# Refining a nanobody against Arabidopsis RIBF1

The target is chloroplastic FAD synthetase 1 (RIBF1) from Arabidopsis thaliana.

Target sequence: AEGLSPVAGGIVALGKFDALHIGHRELAIQAARIGTPYLLSFVGLAEVLGWKPRAPIVAKCDRKRVLSSWASYCGNIAPVEFEIEFASVRHLNPQQFVEKLSRELRVCGVVAGENYRFGYRASGDASELVRLCKDFGISAYIINSVMDKNQVSVNTEEEDSKSKERGQVSSTRVRHALAAGDVRYVTELLGRPHRVISRTRTQDLTSKRGRISLQTSSLLNLPPGNGVYKACSLIVGDKHPISCKVIVDTSNLYIETEEERFHNSDESQEFQLLGIEFG

Starting nanobody, numbered sequentially along the chain: ELQLVESGGGLVQAGGSLTVSCAASGRTFSDYAMGWSRQAPGKERELVAGITSGGSTYYADTVKGRFTISRDNAKNTLYLQMNSLKPEDTAMYYCAAKLSYWYDLSDDYDYWGQGTQVTVSG

The two are predicted to dock like this:
């Protein structure tokens, strides 16, 4: 215990932070109101359970940028993500998990959603989290769900008085909206435009016949569904975004821009990271 | 490789009953939460019922009192007993599973089956 954990003395938001959507942002905001905000993420879940891993909503290399953008909501303190291997906590009962938070990780408090479950076989709920945290000297704060206000249909009767809520903002809703190509709705759920990251060969950044062609296999995170997206931005290194149109099909992603000759980064590197924002 | 396979769908008359089931392949069925969602033509997918690994259940208001979710951990099988069926229950019914016990249960299902069609006539 003499080597302090990276989260010692902090306020840790608990959850699955796959999408970093506005519900996740709300947890970070509330943590920041109490103290130094951290997100506690589990990694290796699919491997432990023997399930095929899902493509991430947010590219690993892009997570820090997203969290940094939350600083303005978090009192100018960007939350920091701390990862725990799921295998190391998988069999802990709720009390053992809270003990780990208190005695091993030395957190001062936790923030969790009202539907939070934890411990082996999801045996703990939010009320048990509060009780156990009190027993171990940790503050616990339960946060109401962030609700989606997207309208289903203008022709649905009785929708005129207030926005109709569809339910809790969730990673599942983000994935479904992406698959449908509904990038405006994705922006609403995420609180930011969706950014897709490609690890792209430098030679592939040269425009041919007014378009740049990328394979979908080069993408590091989930693209929107097949379609044409007219209000996109291409991000190459630290340069200003370049307006573009993006065409997504099953095997390829095509980027069309009026600037036939965009500036490449360092040509000595075989690969570069390319950002594509939708909407 | 995880696979969720629904079965038991079919045509049934209004007022009738039907049980759909979901066979799960994979290591530890008893370690994860399961749910049923449905999607009618032209409508959005609706979570109908859920059950945690510990047996706690959730039901949408539209099916409370008529549908019962259950699981058999020894057989890696999830069930939905549907009674007093109405034509508006006509939908594709999907089995879903959550990868983690350590996150908000409200709508983060990670894996989905292909669905089984339930059609209620009359």
């Amino acid at each position: 215990a003499e080597g302090l954990s990276p989260v010692a003395g902090g306020i840790v938001a608990l959850g699955k932070f796959d999408a970093l959507h506005i519900g996740h942002r709300e947890l970070a905001i509330q943590a920041a109101r109490i103290g130094t905000p951290y997100l506690l993420s589990f990694v290796g879940l699919a491997e432990v359970l023997g399930w095929k891993p899902r493509a991430p909503i947010v590219a690993k290399c892009d997570r820090k940028r997203v969290l940094s953008s939350w600083a303005s909501y978090c009192g100018n303190i960007a939350p920091v993500e701390f990862e725990i291997e799921f295998a190391s906590v998988r069999h802990l009962n709720p009390q053992q998990f809270v003990e780990k938070l208190s005695r091993e990780l030395r957190v001062c408090g936790v923030v969790a959603g009202e539907n939070y479950r934890f411990g082996y076989r999801a045996s703990g709920d939010a009320s048990e989290l509060v009780r156990l945290c009190k027993d171990f000297g940790i503050s616990a704060y339960i946060i109401n769900s962030v609700m989606d206000k997207n309208q289903v249909s203008v022709n649905t009767e009785e929708e005129d008085s207030k926005s109709k809520e569809r339910g809790q903002v969730s990673s599942t809703r983000v994935r479904h909206a992406l698959a449908a190509g509904d990038v405006r709705y994705v922006t609403e759920l995420l609180g930011r435009p969706h950014r897709v990251i490609s690890r792209t060969r430098t030679q592939d950044l040269t425009s041919k016949r007014g378009r740049i062609s990328l394979q979908t296999s080069s993408l590091l995170n989930l693209p929107p569904g097949n379609g044409v997206y007219k209000a996109c931005s291409l991000i190459v290194g630290d340069k200003h975004p370049i307006s573009c149109k993006v065409i997504v099909d099953t095997s390829n992603l095509y980027i069309e821009t009026e600037e036939e000759r965009f500036h490449n980064s360092d040509e000595s590197q075989e690969f570069q990271l390319l950002g594509i924002e939708f909407g | 490789e995880l696979q969720l396979v629904e079965s038991g769908g079919g045509l049934v008359q209004a007022g009738g009953s039907l049980t759909v089931s979901c066979a799960a392949s994979g290591r530890t069925f008893s370690d994860y939460a399961m749910g049923w969602s449905r999607q009618a033509p032209g409508k959005e997918r609706e979570l109908v019922a859920g059950i945690t690994s510990g047996g706690s259940t959730y039901y949408a208001d539209t099916v409370k009192g008529r549908f019962t979710i259950s699981r058999d951990n020894a057989k890696n099988t999830l069930y939905l007993q549907m009674n007093s069926l109405k034509p508006e229950d006509t939908a594709m019914y999907y089995c879903a599973a959550k990868l983690s016990y350590w996150y908000d249960l409200s709508d983060d299902y990670d894996y989905w089956g292909q669905g089984t069609q339930v059609t209620v006539s009359g």

All structures and outcomes here are computed, not measured, and may not reflect real binding.

## Round 1

Can you order the binder with Leu99 to Tyr and Tyr101 to Phe without worrying about losing binding? Yes, predicted binding holds steady.

Both positions lie in CDR3, the binder's third binding loop. Tyr99 keeps leucine's contacts with target Leu49 and Trp51. Position 101 trades target Phe86, Arg121, Ala122 and a backbone hydrogen bond with Phe118 for Lys16, Leu49 and Trp51. The binder shifts, with gains and losses apparently cancelling. Neither substitution is kept.

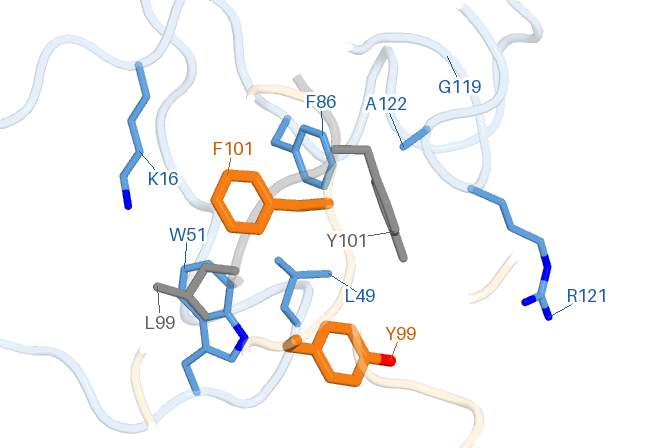
Leu99 to Tyr and Tyr101 to Phe (old side chains gray, new orange), with target Lys16, Leu49, Trp51 and Phe86 in blue. Throughout, dashed lines are the polar contacts of just the one model drawn; the text follows the consensus of the predictions, so the two can differ.

## Round 2

Is Leu99 to Pro with Ser106 to Tyr beneficial, detrimental or neutral? Neutral, the model predicts.

Pro99 still lies against target Leu49 and Trp51, a hydrophobic patch that seems to accept several shapes. In CDR3, Tyr106 touches target Asn115 and Gln168 but loses serine's hydrogen bond to the latter. The starting design stays.

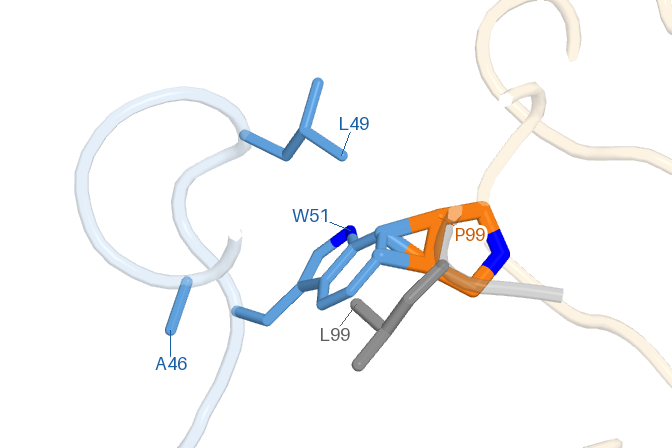
Leu99 to Pro, with target Ala46, Leu49 and Trp51.

## Round 3

Does Arg27 to Phe with Leu99 to Pro weaken binding? No, it slightly strengthens predicted binding.

In CDR1, Arg27 only grazes target Gly50, and Phe27 finds no lasting partner. Pro99 adds target Leu45 to its Leu49 and Trp51 contacts, and its ring may stiffen the loop, though neither substitution is tested alone. Both carry forward.

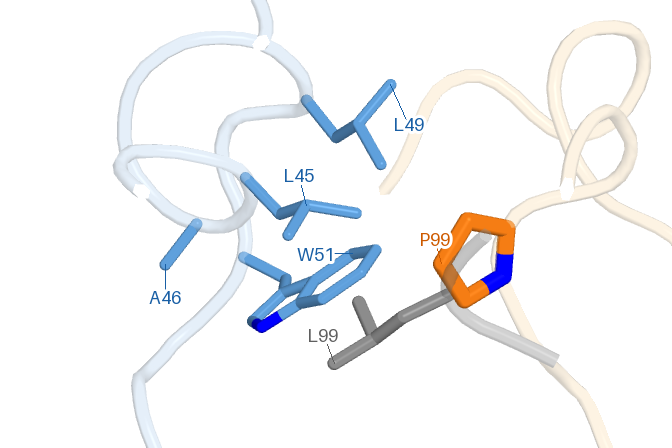
Leu99 to Pro, with target Leu45, Leu49 and Trp51.

## Round 4

True or false: with Tyr101 to Trp and Asp104 to Gln, the binder holds less tightly than the best design so far? True, it is predicted to bind less tightly.

Beforehand, Tyr101 contacts target Leu49, Phe86, Tyr120 and Arg121, while Asp104 meets target Asn115. Larger side chains might crowd these CDR3 sites, but the variant cannot be placed reliably, so the cause is uncertain. Both are dropped.

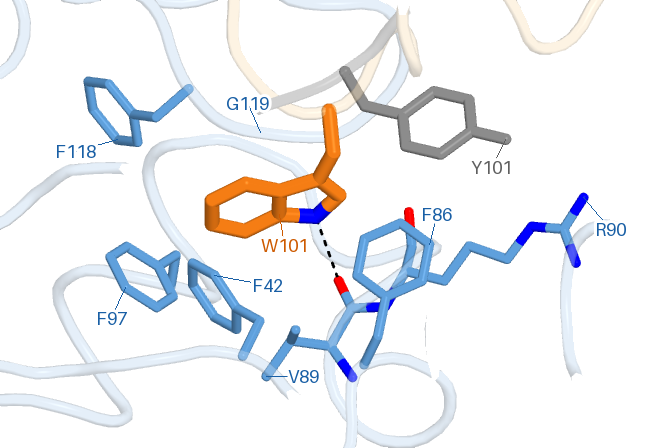
Tyr101 to Trp, with target Phe42, Phe86, Phe97 and Phe118.

## Round 5

If the best design so far acquires Tyr111 to Val, which way does binding move? Probably nowhere; the prediction stays flat.

At the end of CDR3, Tyr111 has no stable contact, whereas valine touches target Trp51. Neighboring binder Asp110 loses its hold on target Arg54, perhaps offsetting the gain. Tyr111 stays.

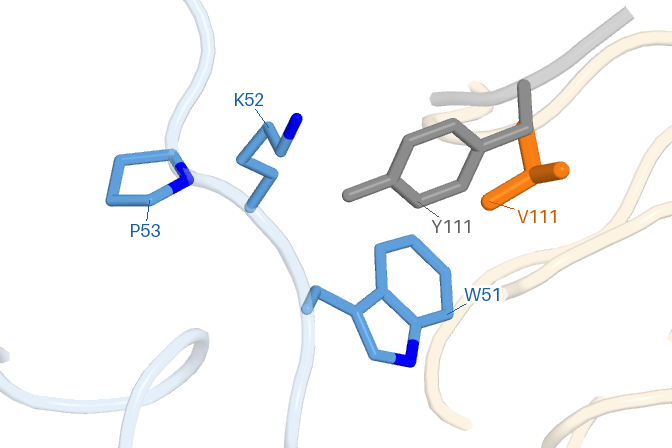
Tyr111 to Val, with target Trp51, Lys52 and Pro53.

## Round 6

With Phe27 to Arg and Ser100 to Gly, would the binder hold on more firmly? No, slightly less firmly in the model.

Neither residue at 27 engages the target steadily, and CDR3 position 100 only brushes target Arg121 and Ala122 either way. The contacts do not explain the dip, though glycine may loosen the loop. The pair is set aside.

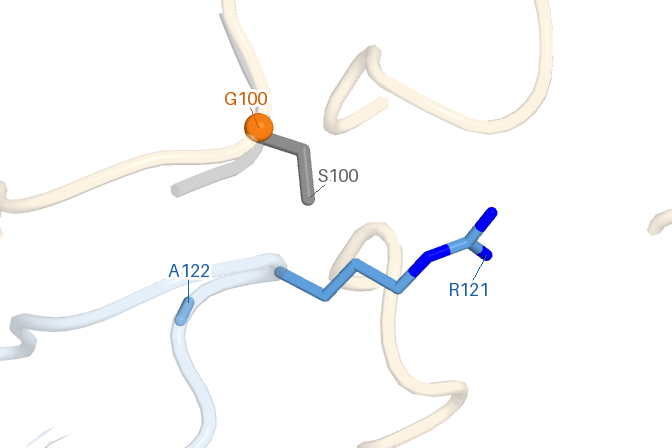
Ser100 to Gly, with target Arg121 and Ala122.

## Round 7

Can you order Phe27 to Arg with Lys98 to Gly without risking binding? Yes, binding is expected to improve.

Neither old residue has a steady target partner. Now Arg27 hydrogen-bonds to the backbone of target Gly50, and Gly98 sits lightly against target Trp51. Binder Arg45 and Thr57 gain backbone hydrogen bonds to target Arg173 and Arg117, although binder Asp31 loses its salt bridge with Arg90. Removing a long side chain at the base of CDR3 may let the binder settle differently, but credit belongs to the pair. Both carry forward.

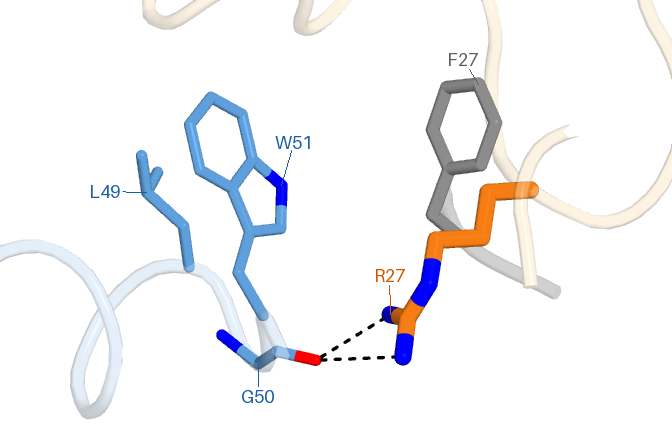
Phe27 to Arg, with target Leu49, Gly50 and Trp51.

## Round 8

Which label fits Thr52 to Tyr with Trp102 to Lys: beneficial, detrimental or neutral? Detrimental, by prediction.

In CDR2, position 52 touches target Arg117 and Ala122 before and after. In CDR3, Trp102 fills a pocket of target Phe42, Phe86, Val89, Phe97, Phe118 and Gly119, whereas lysine merely skims Arg117, Phe118 and Ala122, and the binder moves. A charged chain is probably a poor replacement for a broad ring in such oily surroundings. Neither is kept.

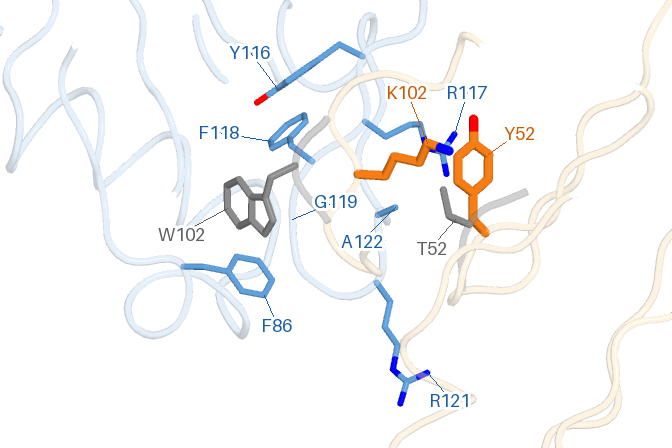
Thr52 to Tyr and Trp102 to Lys, with target Phe86, Arg117, Phe118 and Ala122.

## Round 9

Does Ser56 to Asp with Gly98 to Lys weaken binding? Yes, the model expects it to.

In CDR2, Asp56 turns a hydrogen bond with target Arg117 into a salt bridge. However, Lys98 has no steady partner, and the backbone bonds that binder Arg45 and Thr57 gain in round 7 disappear. This hints that glycine matters, without isolating it. Both are discarded.

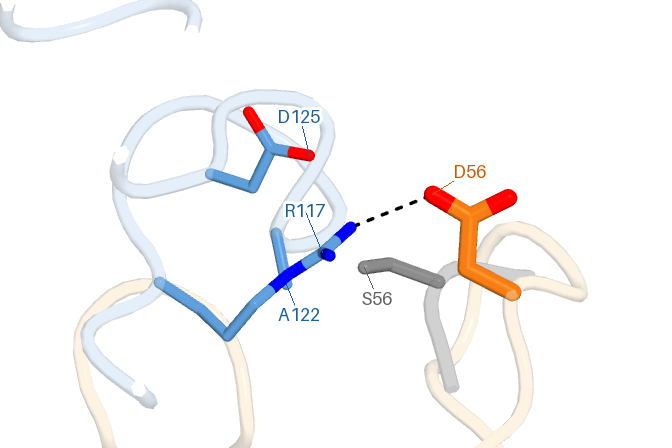
Ser56 to Asp, with target Arg117, Ala122 and Asp125.

## Round 10

True or false: the Ser100 to Glu variant binds less tightly than the best design so far? False; it is predicted to bind more tightly.

Serine hardly reaches target Arg121 and Ala122, while the longer glutamate rests against both. Its negative charge plausibly suits the arginine, though no salt bridge appears. Nearby, binder Tyr101 exchanges target Tyr120 for Lys16 and Leu45. This lone substitution earns the credit and carries forward.

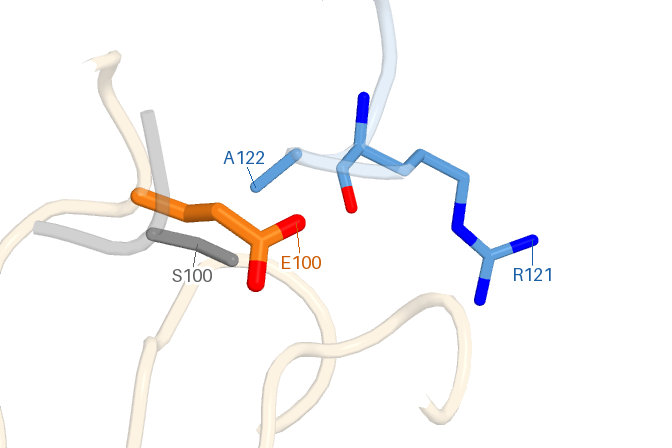
Ser100 to Glu, with target Arg121 and Ala122.

## Round 11

Suppose the binder acquires Ala33 to Tyr, Gly98 to Lys and Glu100 to Ser: where does binding go? Far downward, the model predicts.

The variant removes Gly98 and Glu100, both from earlier gains, and adds bulk at a CDR1 position with no regular target contact. No dependable arrangement of the complex emerges, so blame cannot be divided. None is kept.

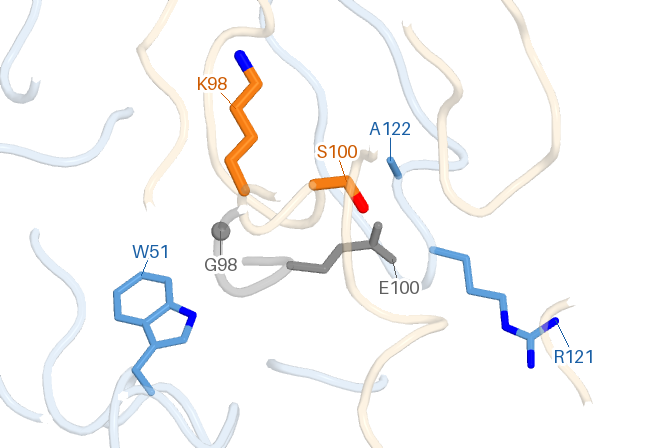
Gly98 to Lys and Glu100 to Ser, with target Trp51, Arg121 and Ala122.

## Round 12

Would Gly98 to Lys, Glu100 to Ser and Tyr103 to Phe give a firmer hold? No, the predicted hold is far weaker.

In CDR3, Phe103 keeps the contact with target Lys16 and the backbone bond with Arg117, adding Gly15, Phe42 and Leu45. Lys98, like glycine, only grazes target Trp51, while Ser100 lets go of Arg121 and Ala122. The extra packing apparently cannot offset the reversions. All three are dropped.

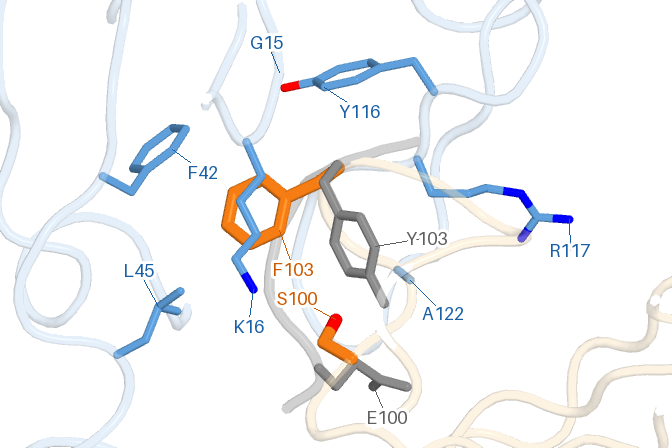
Tyr103 to Phe and Glu100 to Ser, with target Lys16, Phe42, Leu45, Arg117 and Ala122.

## Round 13

Can you order Tyr103 to Glu with Tyr109 to Phe without losing binding? Yes, it is expected to hold steady.

Glu103 forms a salt bridge with target Lys16 and retains the backbone bond with Arg117. Further along CDR3, position 109 loses its backbone hydrogen bonds to target Arg54 and Thr172. These effects may cancel, and the best design so far stands.

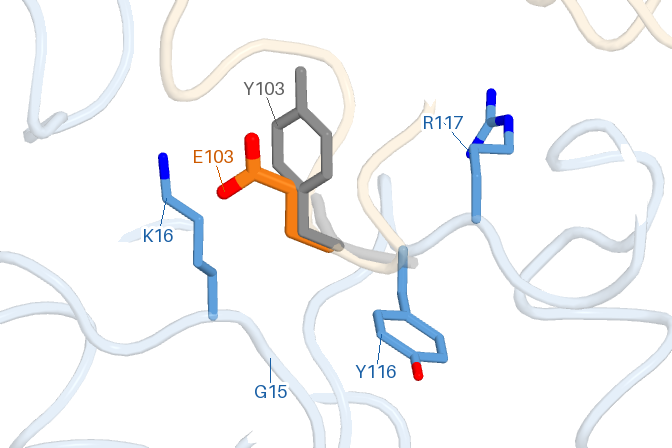
Tyr103 to Glu, with target Gly15, Lys16 and Arg117.

## Round 14

Is Gly98 to Arg with Glu100 to Ser beneficial, detrimental or neutral? Strongly detrimental, in the prediction.

Arginine puts bulk and positive charge near target Trp51, while serine lacks glutamate's reach toward target Arg121 and Ala122. Either could hurt, but the modelled complex is too uncertain to tell. Neither is kept.

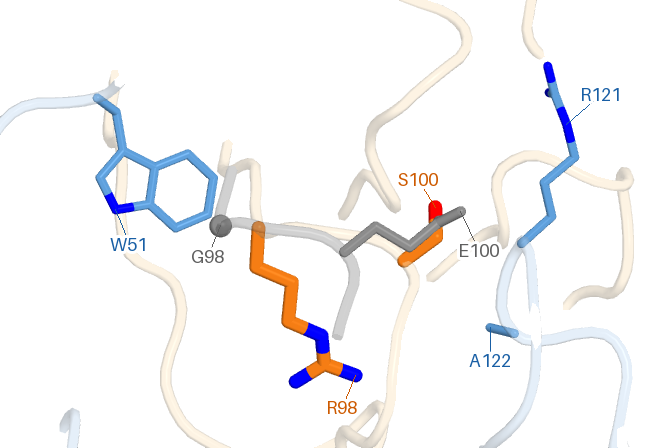
Gly98 to Arg and Glu100 to Ser, with target Trp51, Arg121 and Ala122.

## What this target wants

The overall best design comes from round 10 and differs from the start by Lys98 to Gly, Leu99 to Pro and Ser100 to Glu. It is predicted to bind far better than the start, with moderate confidence in its interface.

Final sequence: ELQLVESGGGLVQAGGSLTVSCAASGRTFSDYAMGWSRQAPGKERELVAGITSGGSTYYADTVKGRFTISRDNAKNTLYLQMNSLKPEDTAMYYCAAGPEYWYDLSDDYDYWGQGTQVTVSG

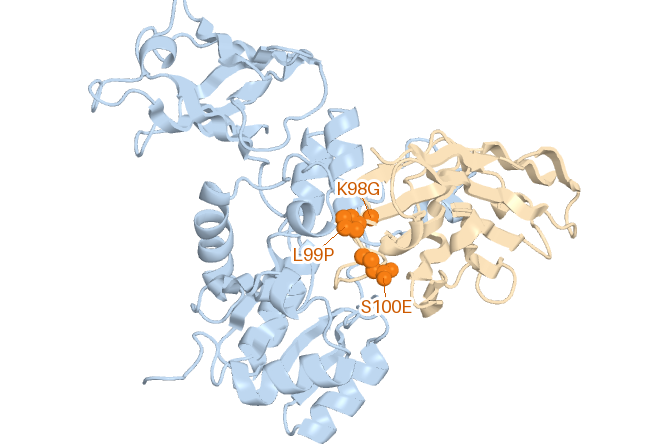
The final complex, target pale blue and binder pale orange, with side chains that differ from the start as orange spheres.

The predictions favor an interface carried by CDR3. They prefer a large aromatic at binder 102 for the target's phenylalanine-rich pocket, glutamate at 100 beside target Arg121, and probably tiny glycine at 98. Proline at 99 suits target Leu49 and Trp51, though leucine and tyrosine also fit. Binder 103 and 105 pair their backbones with target Arg117 and Asn115, and 103 keeps its bond with varied side chains. Binder Asp108 and Asp110 supply negative charge for the target's Lys16 and Arg54 patch.

The predictions argue against lysine at 102, long positive side chains at 98, short ones at 100, and enlarging 101 and 104 together, although most of these warnings rest on combined substitutions.